# A nanobody against the helical face of Mini-ribonuclease 3

The target was Mini-ribonuclease 3 from the Terrabacteria group, a member of an enzyme family that processes ribosomal RNA. The site was a mostly helical surface, where exposed hydrophobic side chains lay among charged ones, together with part of the C-terminal tail.

Target sequence: MASYEILNGANLAYIGDAYFELRIRKYLIDNKITKSNDLRKLSIKYVSAHAHQQIIDGIFDELTPEEKSIYNRGRNSASSSYRKNVVKSEYQTSSGFEAIIGFHYLMQNNERLEELIQMAINQVRLGEIDESKNNHLREKSSQRSNQSQKED

Starting nanobody (VHH): QVQLVESGGGMVQPGGSLRLSCAASGFKGRLFYMSWVRRAPGKGPEWVSTIDNIGEETSYADSVKGRFTISRDNAKNTLYLQMNSLKPEDTALYYCARTIDLEGRLVYTHWGQGTQVTVSS

Predicted structure:
């Protein structure tokens, strides 16, 4: 398939699911979380259907019209019987979010892809403000003190 | 829609202090990192400081460490830079910038118009 623009929402969500999880795992490793149980517990806060619902609730107004269209394609493609322990609306929303990520990944829209991933991470961190006991994410800012570049 | 408006600049003698503010609107500030970037006369932009979206992690250019403190008030959607022990080389136009981290590199998505800081005898 030469053109990714014609992929259905389920195809986009399929790729986006994997890519977002890869990026979250890398994010956690980069922040020096190395114990398997901690990696599992923390990754769930980002990659579960519930987490994707919380992310979309926080970032929806920051999405472009094209991204909202792609979101609907992913959401609408998730009508199959997937309801083991997940609310159907959360599963649909998760597929919509994953479709946006998959689309930008496949189209190599890397700047927007990174912006979306950062917004997702930041939204999850907002939910953790009052309960942060394992503050592995704080080291990220310190590591960048000497490497920042300004851009126009 | 997105607006960043800096204030608090002015003239001050060496050794003095100033506090800059940046009022943000048109977006959910708590979704973004924020930075201060300055442009001295005849020079290109120089990164000064960055703060994460919840105000817990901060970073500074070596030239300002120990003298400048970045902070934010997410309830007011406002960013601050406390500048102490000011030196003539701190003279610059100071910009507030909405920031993301792109694979370990800061990317500034939107800029304010800047506030002038002048440190002179």
């Amino acid at each position: 398939m030469a053109s990714y623009e014609i992929l259905n929402g389920a195809n986009l969500a399929y790729i986006g699911d994997a890519y977002f999880e890869l990026r979250i795992r890398k994010y956690l490793i980069d922040n020096k979380i190395t114990k398997s149980n901690d990696l599992r517990k923390l990754s769930i806060k980002y990659v579960s259907a519930h987490a994707h619902q919380q992310i979309i609730d926080g970032i929806f107004d920051e999405l472009t019209p094209e991204e909202k269209s792609i979101y609907n394609r992913g959401r609408n493609s998730a009508s199959s019987s997937y309801r083991k322990n997940v609310v159907k609306s959360e599963y649909q929303t998760s597929s919509g979010f994953e479709a946006i990520i998959g689309f930008h990944y496949l189209m190599q829209n890397n700047e927007r892809l990174e912006e979306l991933i950062q917004m997702a991470i930041n939204q999850v961190r907002l939910g953790e403000i009052d309960e942060s006991k394992n503050n592995h994410l704080r080291e990220k800012s310190s590591q960048r003190s000497n490497q920042s570049q300004k851009e126009d | 829609q997105v607006q960043l408006v800096e204030s608090g600049g002015g003239m001050v003698q060496p050794g003095g202090s100033l506090r800059l503010s940046c009022a943000a609107s048109g977006f959910k500030g708590r979704l973004f990192y924020m930075s201060w970037v300055r442009r001295a006369p005849g020079k290109g932009p120089e990164w000064v400081s960055t703060i994460d979206n919840i105000g817990e992690e901060t970073s500074y250019a070596d030239s300002v460490k120990g003298r400048f403190t970045i902070s934010r008030d997410n309830a007011k959607n406002t960013l601050y830079l406390q500048m102490n022990s000011l030196k003539p080389e701190d003279t610059a136009l100071y910009y507030c910038a909405r920031t993301i981290d792109l694979e370990g590199r800061l990317v500034y998505t939107h800029w304010g118009q800047g506030t002038q800081v002048t440190v002179s005898s």

All structures and binding effects here were model predictions, and experiments might show otherwise. Numbering runs sequentially along each chain and follows no antibody scheme.

In the starting model, the binder's CDR1 loop lay against target Ile59, Met119 and Leu126, CDR2 reached target Arg125 and Ile129, and CDR3 covered target Glu114, Glu115 and Gln118. Each round made swaps in the best design so far, the incumbent, and was judged against it.

## The CDR3 side

Round 1 put glutamine in place of Arg98 and alanine in place of Leu102, and the thing to know about this pair is that it greatly weakened the predicted interaction. Binder Arg98 had formed a salt bridge with target Glu115, while binder Leu102 had rested on target Glu114. The variant could not be placed reliably. Losing either the charge or the bulk might have been responsible.

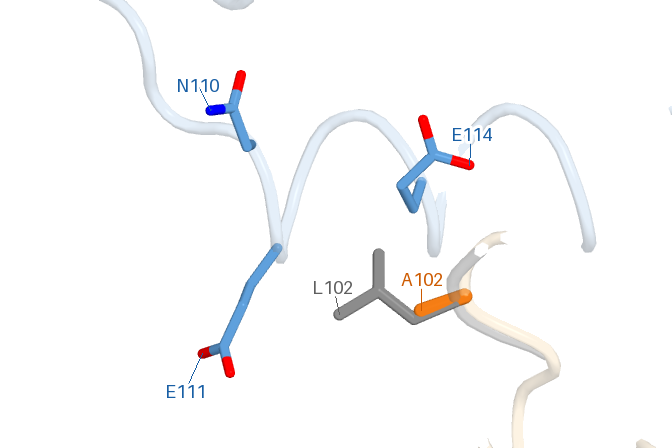
Alanine in place of binder Leu102, overlaid on the earlier pose, with the old side chain gray, the new one orange, and target Asn110, Glu111 and Glu114 blue. Only one of the repeated predictions is pictured each time, with dashes for its possible hydrogen bonds; the text follows the consensus of the predictions, so the two can differ.

The round 2 variant, with lysine in place of Glu103, was seemingly a weaker binder when modelled with the target. The glutamate had only grazed target Arg23, and the variant had no dependable pose. A positive charge may have been unwelcome so near target Arg23 and Lys26.

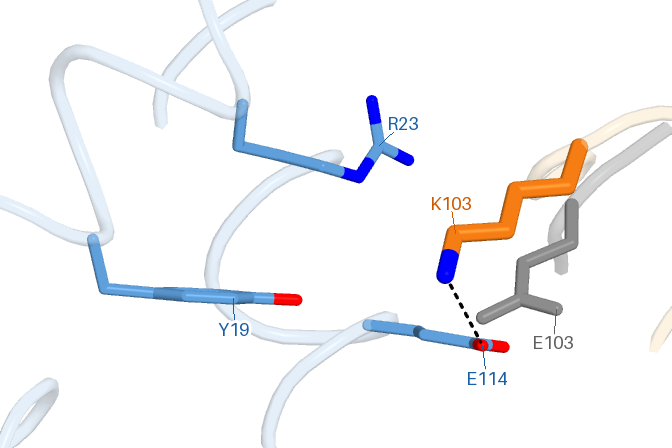
Lysine in place of binder Glu103, with target Tyr19, Arg23 and Glu114.

In round 3 it was tryptophan in place of Arg30 and glutamine in place of Leu102 that were tested, and predicted binding worsened sharply. Binder Arg30, in CDR1, had leaned on target Leu126, and binder Leu102 on target Glu114. No convincing complex emerged, so the effects of the bulky ring and the polar amide could not be separated. The starting design remained the incumbent.

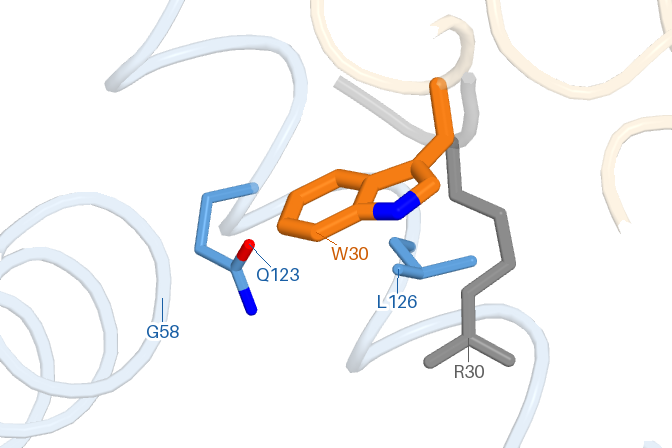
Tryptophan in place of binder Arg30, with target Gly58, Gln123 and Leu126.

## The CDR1 side

Round 4 put serine in place of Arg30 and leucine in place of Tyr33: likely a far better binder than the incumbent, by prediction. Serine kept the arginine's contact with target Leu126. The tyrosine had merely brushed target Gln118, Asn122 and Arg125, whereas leucine settled against Gln118. The pose shifted, and binder Glu103 gained a salt bridge with target Arg23. Smaller side chains may have let the loop seat better, though neither swap could be credited alone. Both were carried forward.

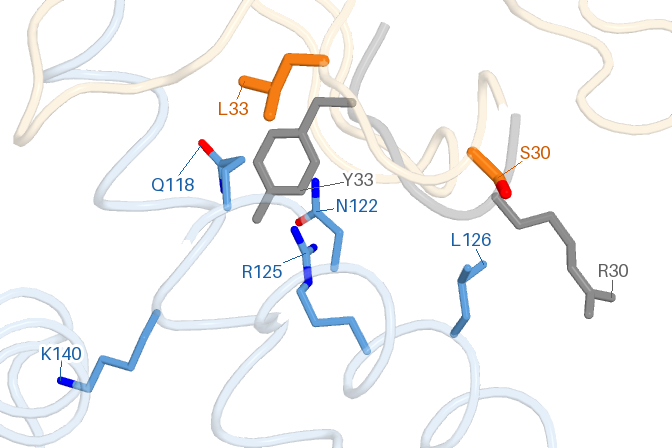
Leucine in place of binder Tyr33 and serine in place of Arg30, with target Gln118, Asn122, Arg125 and Leu126.

The thing to know about round 5, phenylalanine in place of Gly29, is that it strengthened the predicted interaction. Neither residue touched the target consistently, and the bridge from binder Glu103 to target Arg23 disappeared, so the contacts did not explain the gain. Replacing a flexible glycine may have steadied CDR1. This swap joined the incumbent.

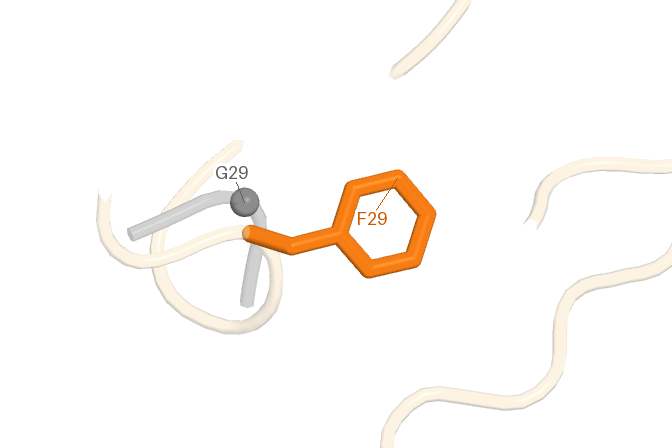
Phenylalanine in place of binder Gly29, with no target residue near enough to draw.

Modelled in complex, the round 6 variant with glutamine in place of Leu31 appeared to be a much weaker binder. The leucine had nestled among target Ile59, Met119, Asn122 and Gln123, with its backbone hydrogen-bonded to Asn122. The variant found no reliable pose, plausibly because a polar amide was costly to bury in this partly greasy patch.

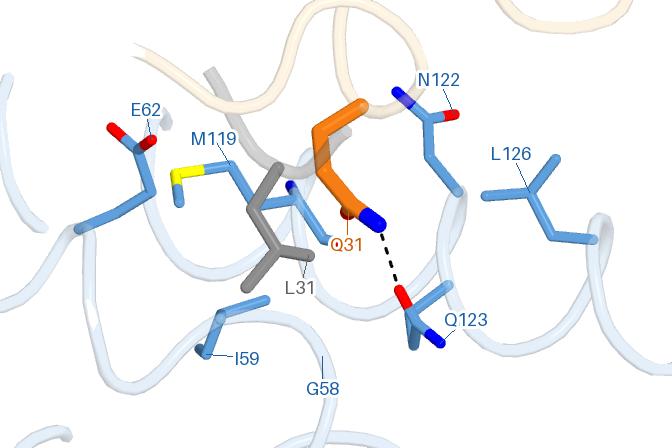
Glutamine in place of binder Leu31, with target Ile59, Met119, Asn122 and Gln123.

Round 7 concerned histidine in place of Leu31 and methionine in place of Ile54, and computed binding worsened greatly. Besides the leucine, this removed a CDR2 isoleucine that had lain across target Arg125, Leu126 and Ile129. The resulting pose was too uncertain to interpret. A polar ring and a more flexible chain could each have fitted less well than the branched hydrocarbon it replaced.

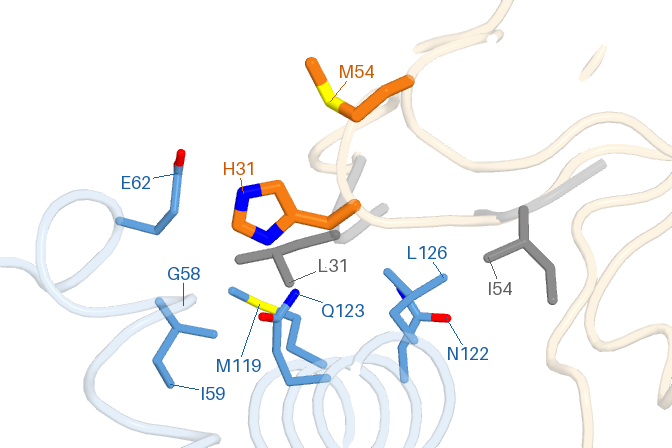
Histidine in place of binder Leu31 and methionine in place of Ile54, with target Ile59, Met119, Asn122 and Leu126.

Lysine in place of Phe27 was round 8: likely a poorer binder than the incumbent in the model. The phenylalanine had hardly reached target Glu62, while lysine formed a salt bridge with target Asp61. However, the pose moved, binder Lys28 lost hydrogen bonds to target Glu62 and Gln123, and binder Phe32 left target Glu115. The new charge pair apparently did not repay the disturbance to its neighbours.

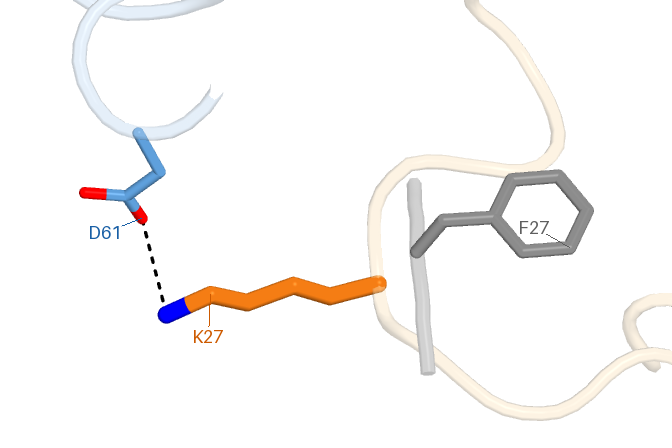
Lysine in place of binder Phe27 beside target Asp61, with the old binder overlaid on the new pose.

## The rim and the helical face

The point of note in round 9, aspartate in place of Glu103, was that it left the predicted interaction about the same. The CDR3 glutamate had sat near the like charge of target Glu114. Aspartate bridged to target Lys26 but came close to target Asp30, so attraction and repulsion may have roughly cancelled. The incumbent kept its glutamate.

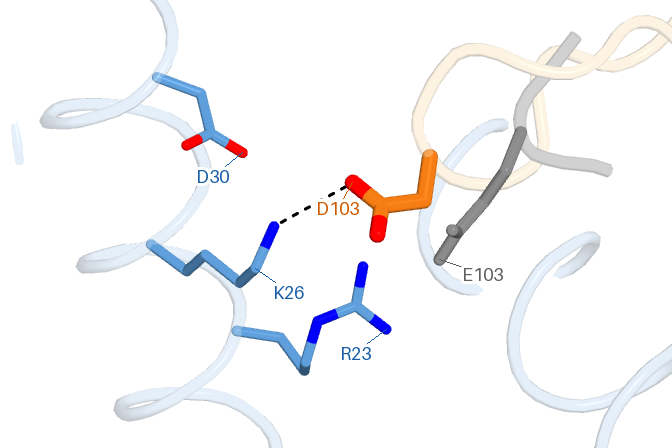
Aspartate in place of binder Glu103, with target Arg23, Lys26 and Asp30.

With isoleucine in place of Leu31 and glutamine in place of Phe32, the round 10 variant was modelled as a far weaker binder. Isoleucine retained the leucine's partners and backbone hydrogen bond. The phenylalanine had pressed against target Glu115 and Met119, whereas glutamine only skimmed target Glu62 and Met119. New contacts from binder Arg98 to target Glu62 and binder Leu102 to target Glu111 did not compensate. Lost aromatic packing was a plausible cause, although isoleucine's different shape could also have mattered.

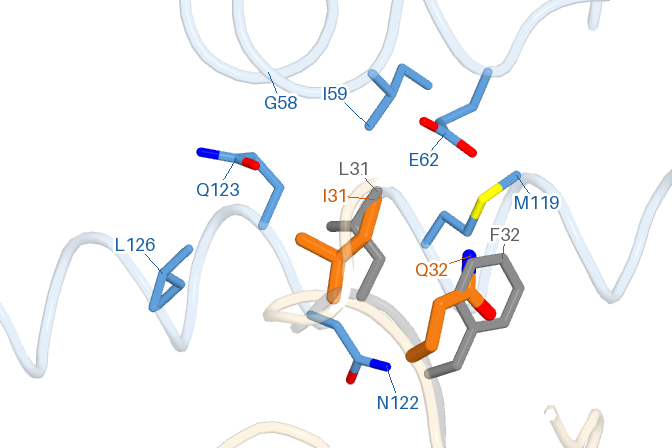
Isoleucine in place of binder Leu31 and glutamine in place of Phe32, with target Ile59, Glu62, Met119 and Asn122.

In round 11 it was valine in place of Lys28 and tyrosine in place of Phe32, and predicted binding fell steeply. Valine kept the contacts with target Glu62 but could not make lysine's hydrogen bonds to target Gln123 and the Gly58 backbone. Tyrosine stayed on target Met119 and hydrogen-bonded to Glu62, but no longer lay on Glu115. The pose shifted, and binder Arg98 lost its bridge to target Glu115. Either swap could have driven the decline.

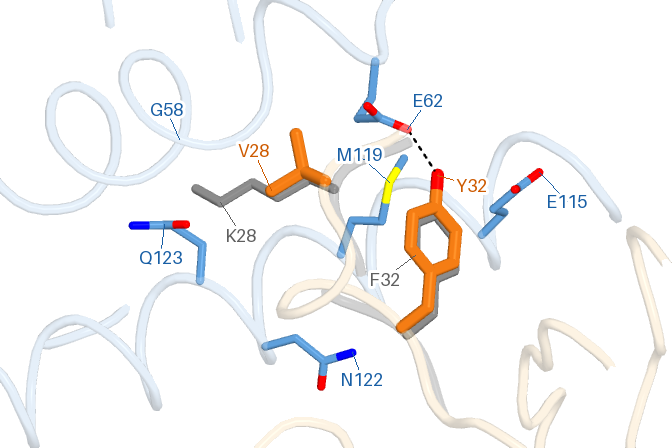
Valine in place of binder Lys28 and tyrosine in place of Phe32, with target Gly58, Glu62, Glu115, Met119 and Gln123.

Round 12 put serine in place of Glu57: predicted to be on par with the incumbent. Neither side chain at this CDR2 position held a lasting contact with the target, which probably explained why removing the charge mattered so little. The swap was not kept.

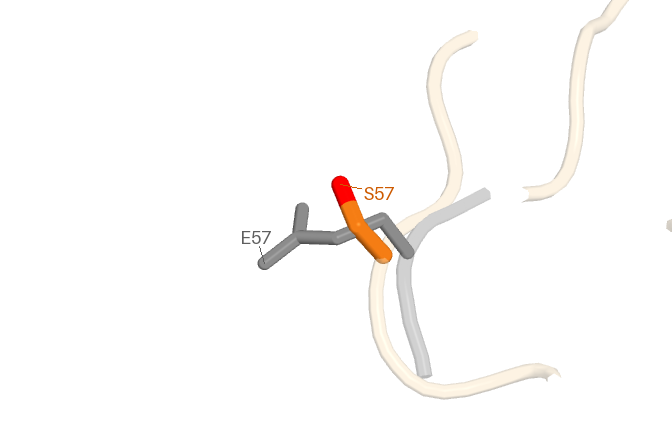
Serine in place of binder Glu57, with no target residue near enough to draw.

The thing to know about glycine in place of Glu103, in round 13, is that it left the computed interaction essentially alone. The pose shifted, and glycine made no stable contact. The negative charge near target Glu114 went with the side chain, suggesting that the glutamate had offered little net benefit in this incumbent. Glycine was not adopted.

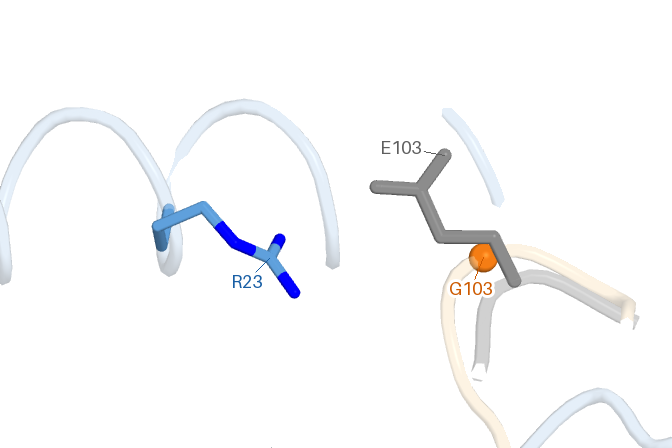
Glycine in place of binder Glu103, with target Arg23.

The round 14 variant, carrying aspartate in place of Ile54, seemed a far weaker binder in the modelled complex. Isoleucine had covered target Arg125, Leu126 and Ile129. Aspartate made a salt bridge with Arg125 and still met Ile129, but gave up Leu126, and binder Asn53 lost its hydrogen bond to the backbone of target Asn122. This spot apparently needed hydrophobic cover more than another charge pair, perhaps because binder Asp52 already served as a partner for the arginine.

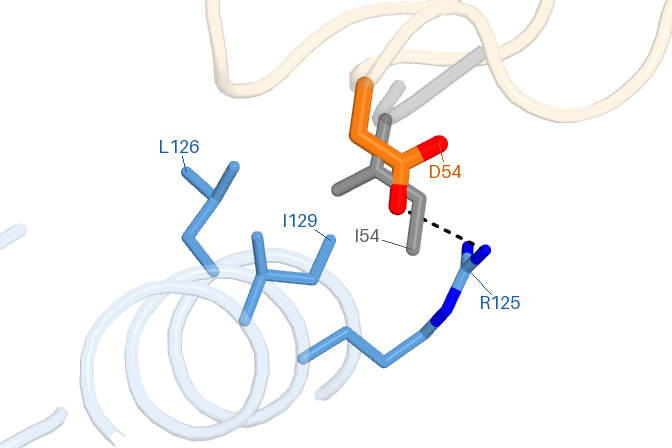
Aspartate in place of binder Ile54, with target Arg125, Leu126 and Ile129.

## CDR3 beside target Glu114 and Gln118

For round 15 it was lysine in place of Leu102, and predicted binding improved. Like leucine, lysine lay against target Glu114. As the pose adjusted, binder Ile100 gained packing against target Glu114 and Gln118, and binder Glu103 against target Lys26, while binder Phe32 came off target Glu115. Lysine's long chain may have preserved the packing while its charge suited the acidic surroundings, although it showed no salt bridge. The swap was carried forward.

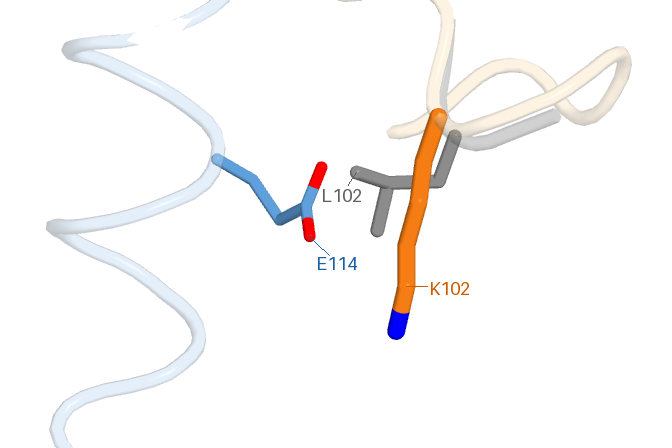
Lysine in place of binder Leu102 beside target Glu114, with the old binder overlaid on the new pose.

Round 16 put tyrosine in place of Asp101 and leucine in place of Gly104: expected to bind less well than the incumbent. Position 101 kept its backbone hydrogen bond to target Gln118. The glycine had scarcely met target Ser148, whereas leucine rested on target Asp30. In the shifted pose binder Phe32 regained target Glu115, but binder Leu33 and Glu103 lost their packing against target Gln118 and Lys26, respectively. The added bulk may have unseated the loop.

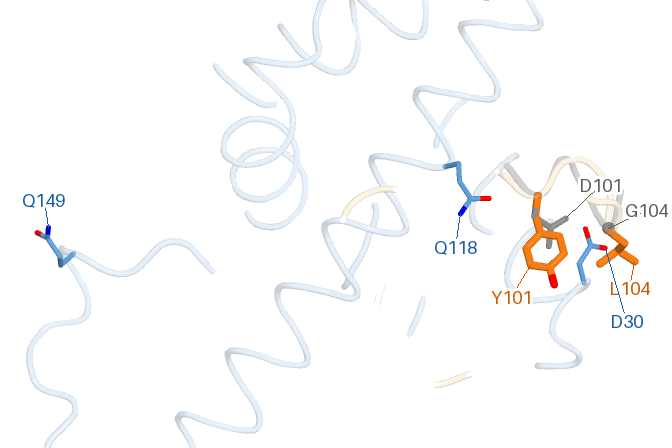
Tyrosine in place of binder Asp101 and leucine in place of Gly104, with target Asp30, Gln118 and Gln149.

The thing to know about round 17, glutamine in place of Ser59 and serine in place of Asp101, is that it greatly weakened the predicted interaction. In CDR2, glutamine lost the contact that Ser59 had made with target Asn146. The backbone bond from position 101 to target Gln118 survived, but the pose moved, binder Leu33 left that glutamine, and binder Glu103 lost its packing and salt bridge with target Lys26. Binder Asp101 may have helped to shape CDR3, though it was never swapped alone.

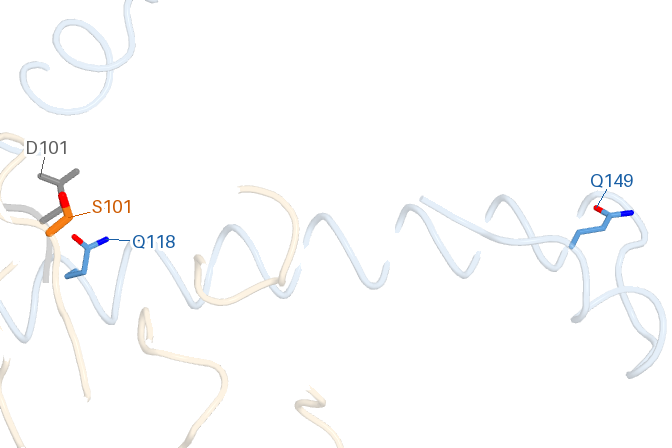
Serine in place of binder Asp101, with target Gln118 and Gln149.

## The whole interface

The best design overall was the round 15 variant, which differed from the start by carrying Phe29, Ser30, Leu33 and Lys102. It was predicted to bind far better than the starting nanobody, and its interface was modelled with confidence.

Its sequence: QVQLVESGGGMVQPGGSLRLSCAASGFKFSLFLMSWVRRAPGKGPEWVSTIDNIGEETSYADSVKGRFTISRDNAKNTLYLQMNSLKPEDTALYYCARTIDKEGRLVYTHWGQGTQVTVSS

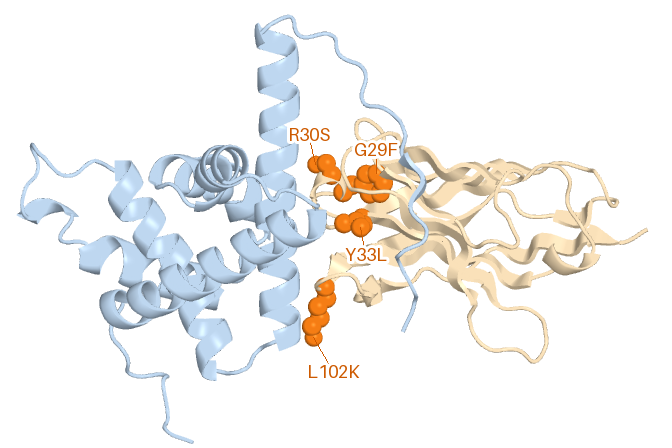
The whole final complex, with the target pale blue, the binder pale orange, and side chains that differ from the start as orange spheres.

The predictions favored hydrophobic side chains on the target's exposed helical patches: binder Leu31 against target Ile59 and Met119, binder Phe32 on target Met119, and binder Ile54 over target Leu126 and Ile129. Every variant that altered one of these fared far worse, although only positions 31 and 54 were tested singly. Polar contacts surrounded this core, joining binder Lys28 to target Gly58, Glu62 and Gln123, binder Asp52, Asn53 and Glu56 to target Arg125, and binder Arg98 to target Glu115.

Elsewhere in the binder, the models preferred the smaller Ser30 and Leu33 as a pair, phenylalanine over glycine at position 29, and a long, positive side chain at 102 beside target Glu114. When tested, binder position 57 tolerated serine, and 103 tolerated aspartate or glycine.

The predictions argued against polar replacements in the hydrophobic core, lysine at binder position 27 or 103, and both pairs of swaps that removed binder Asp101. A new salt bridge was no guarantee of better predicted binding: those formed at binder positions 27 and 54 came with the loss of existing packing and hydrogen bonds, and both variants ranked lower.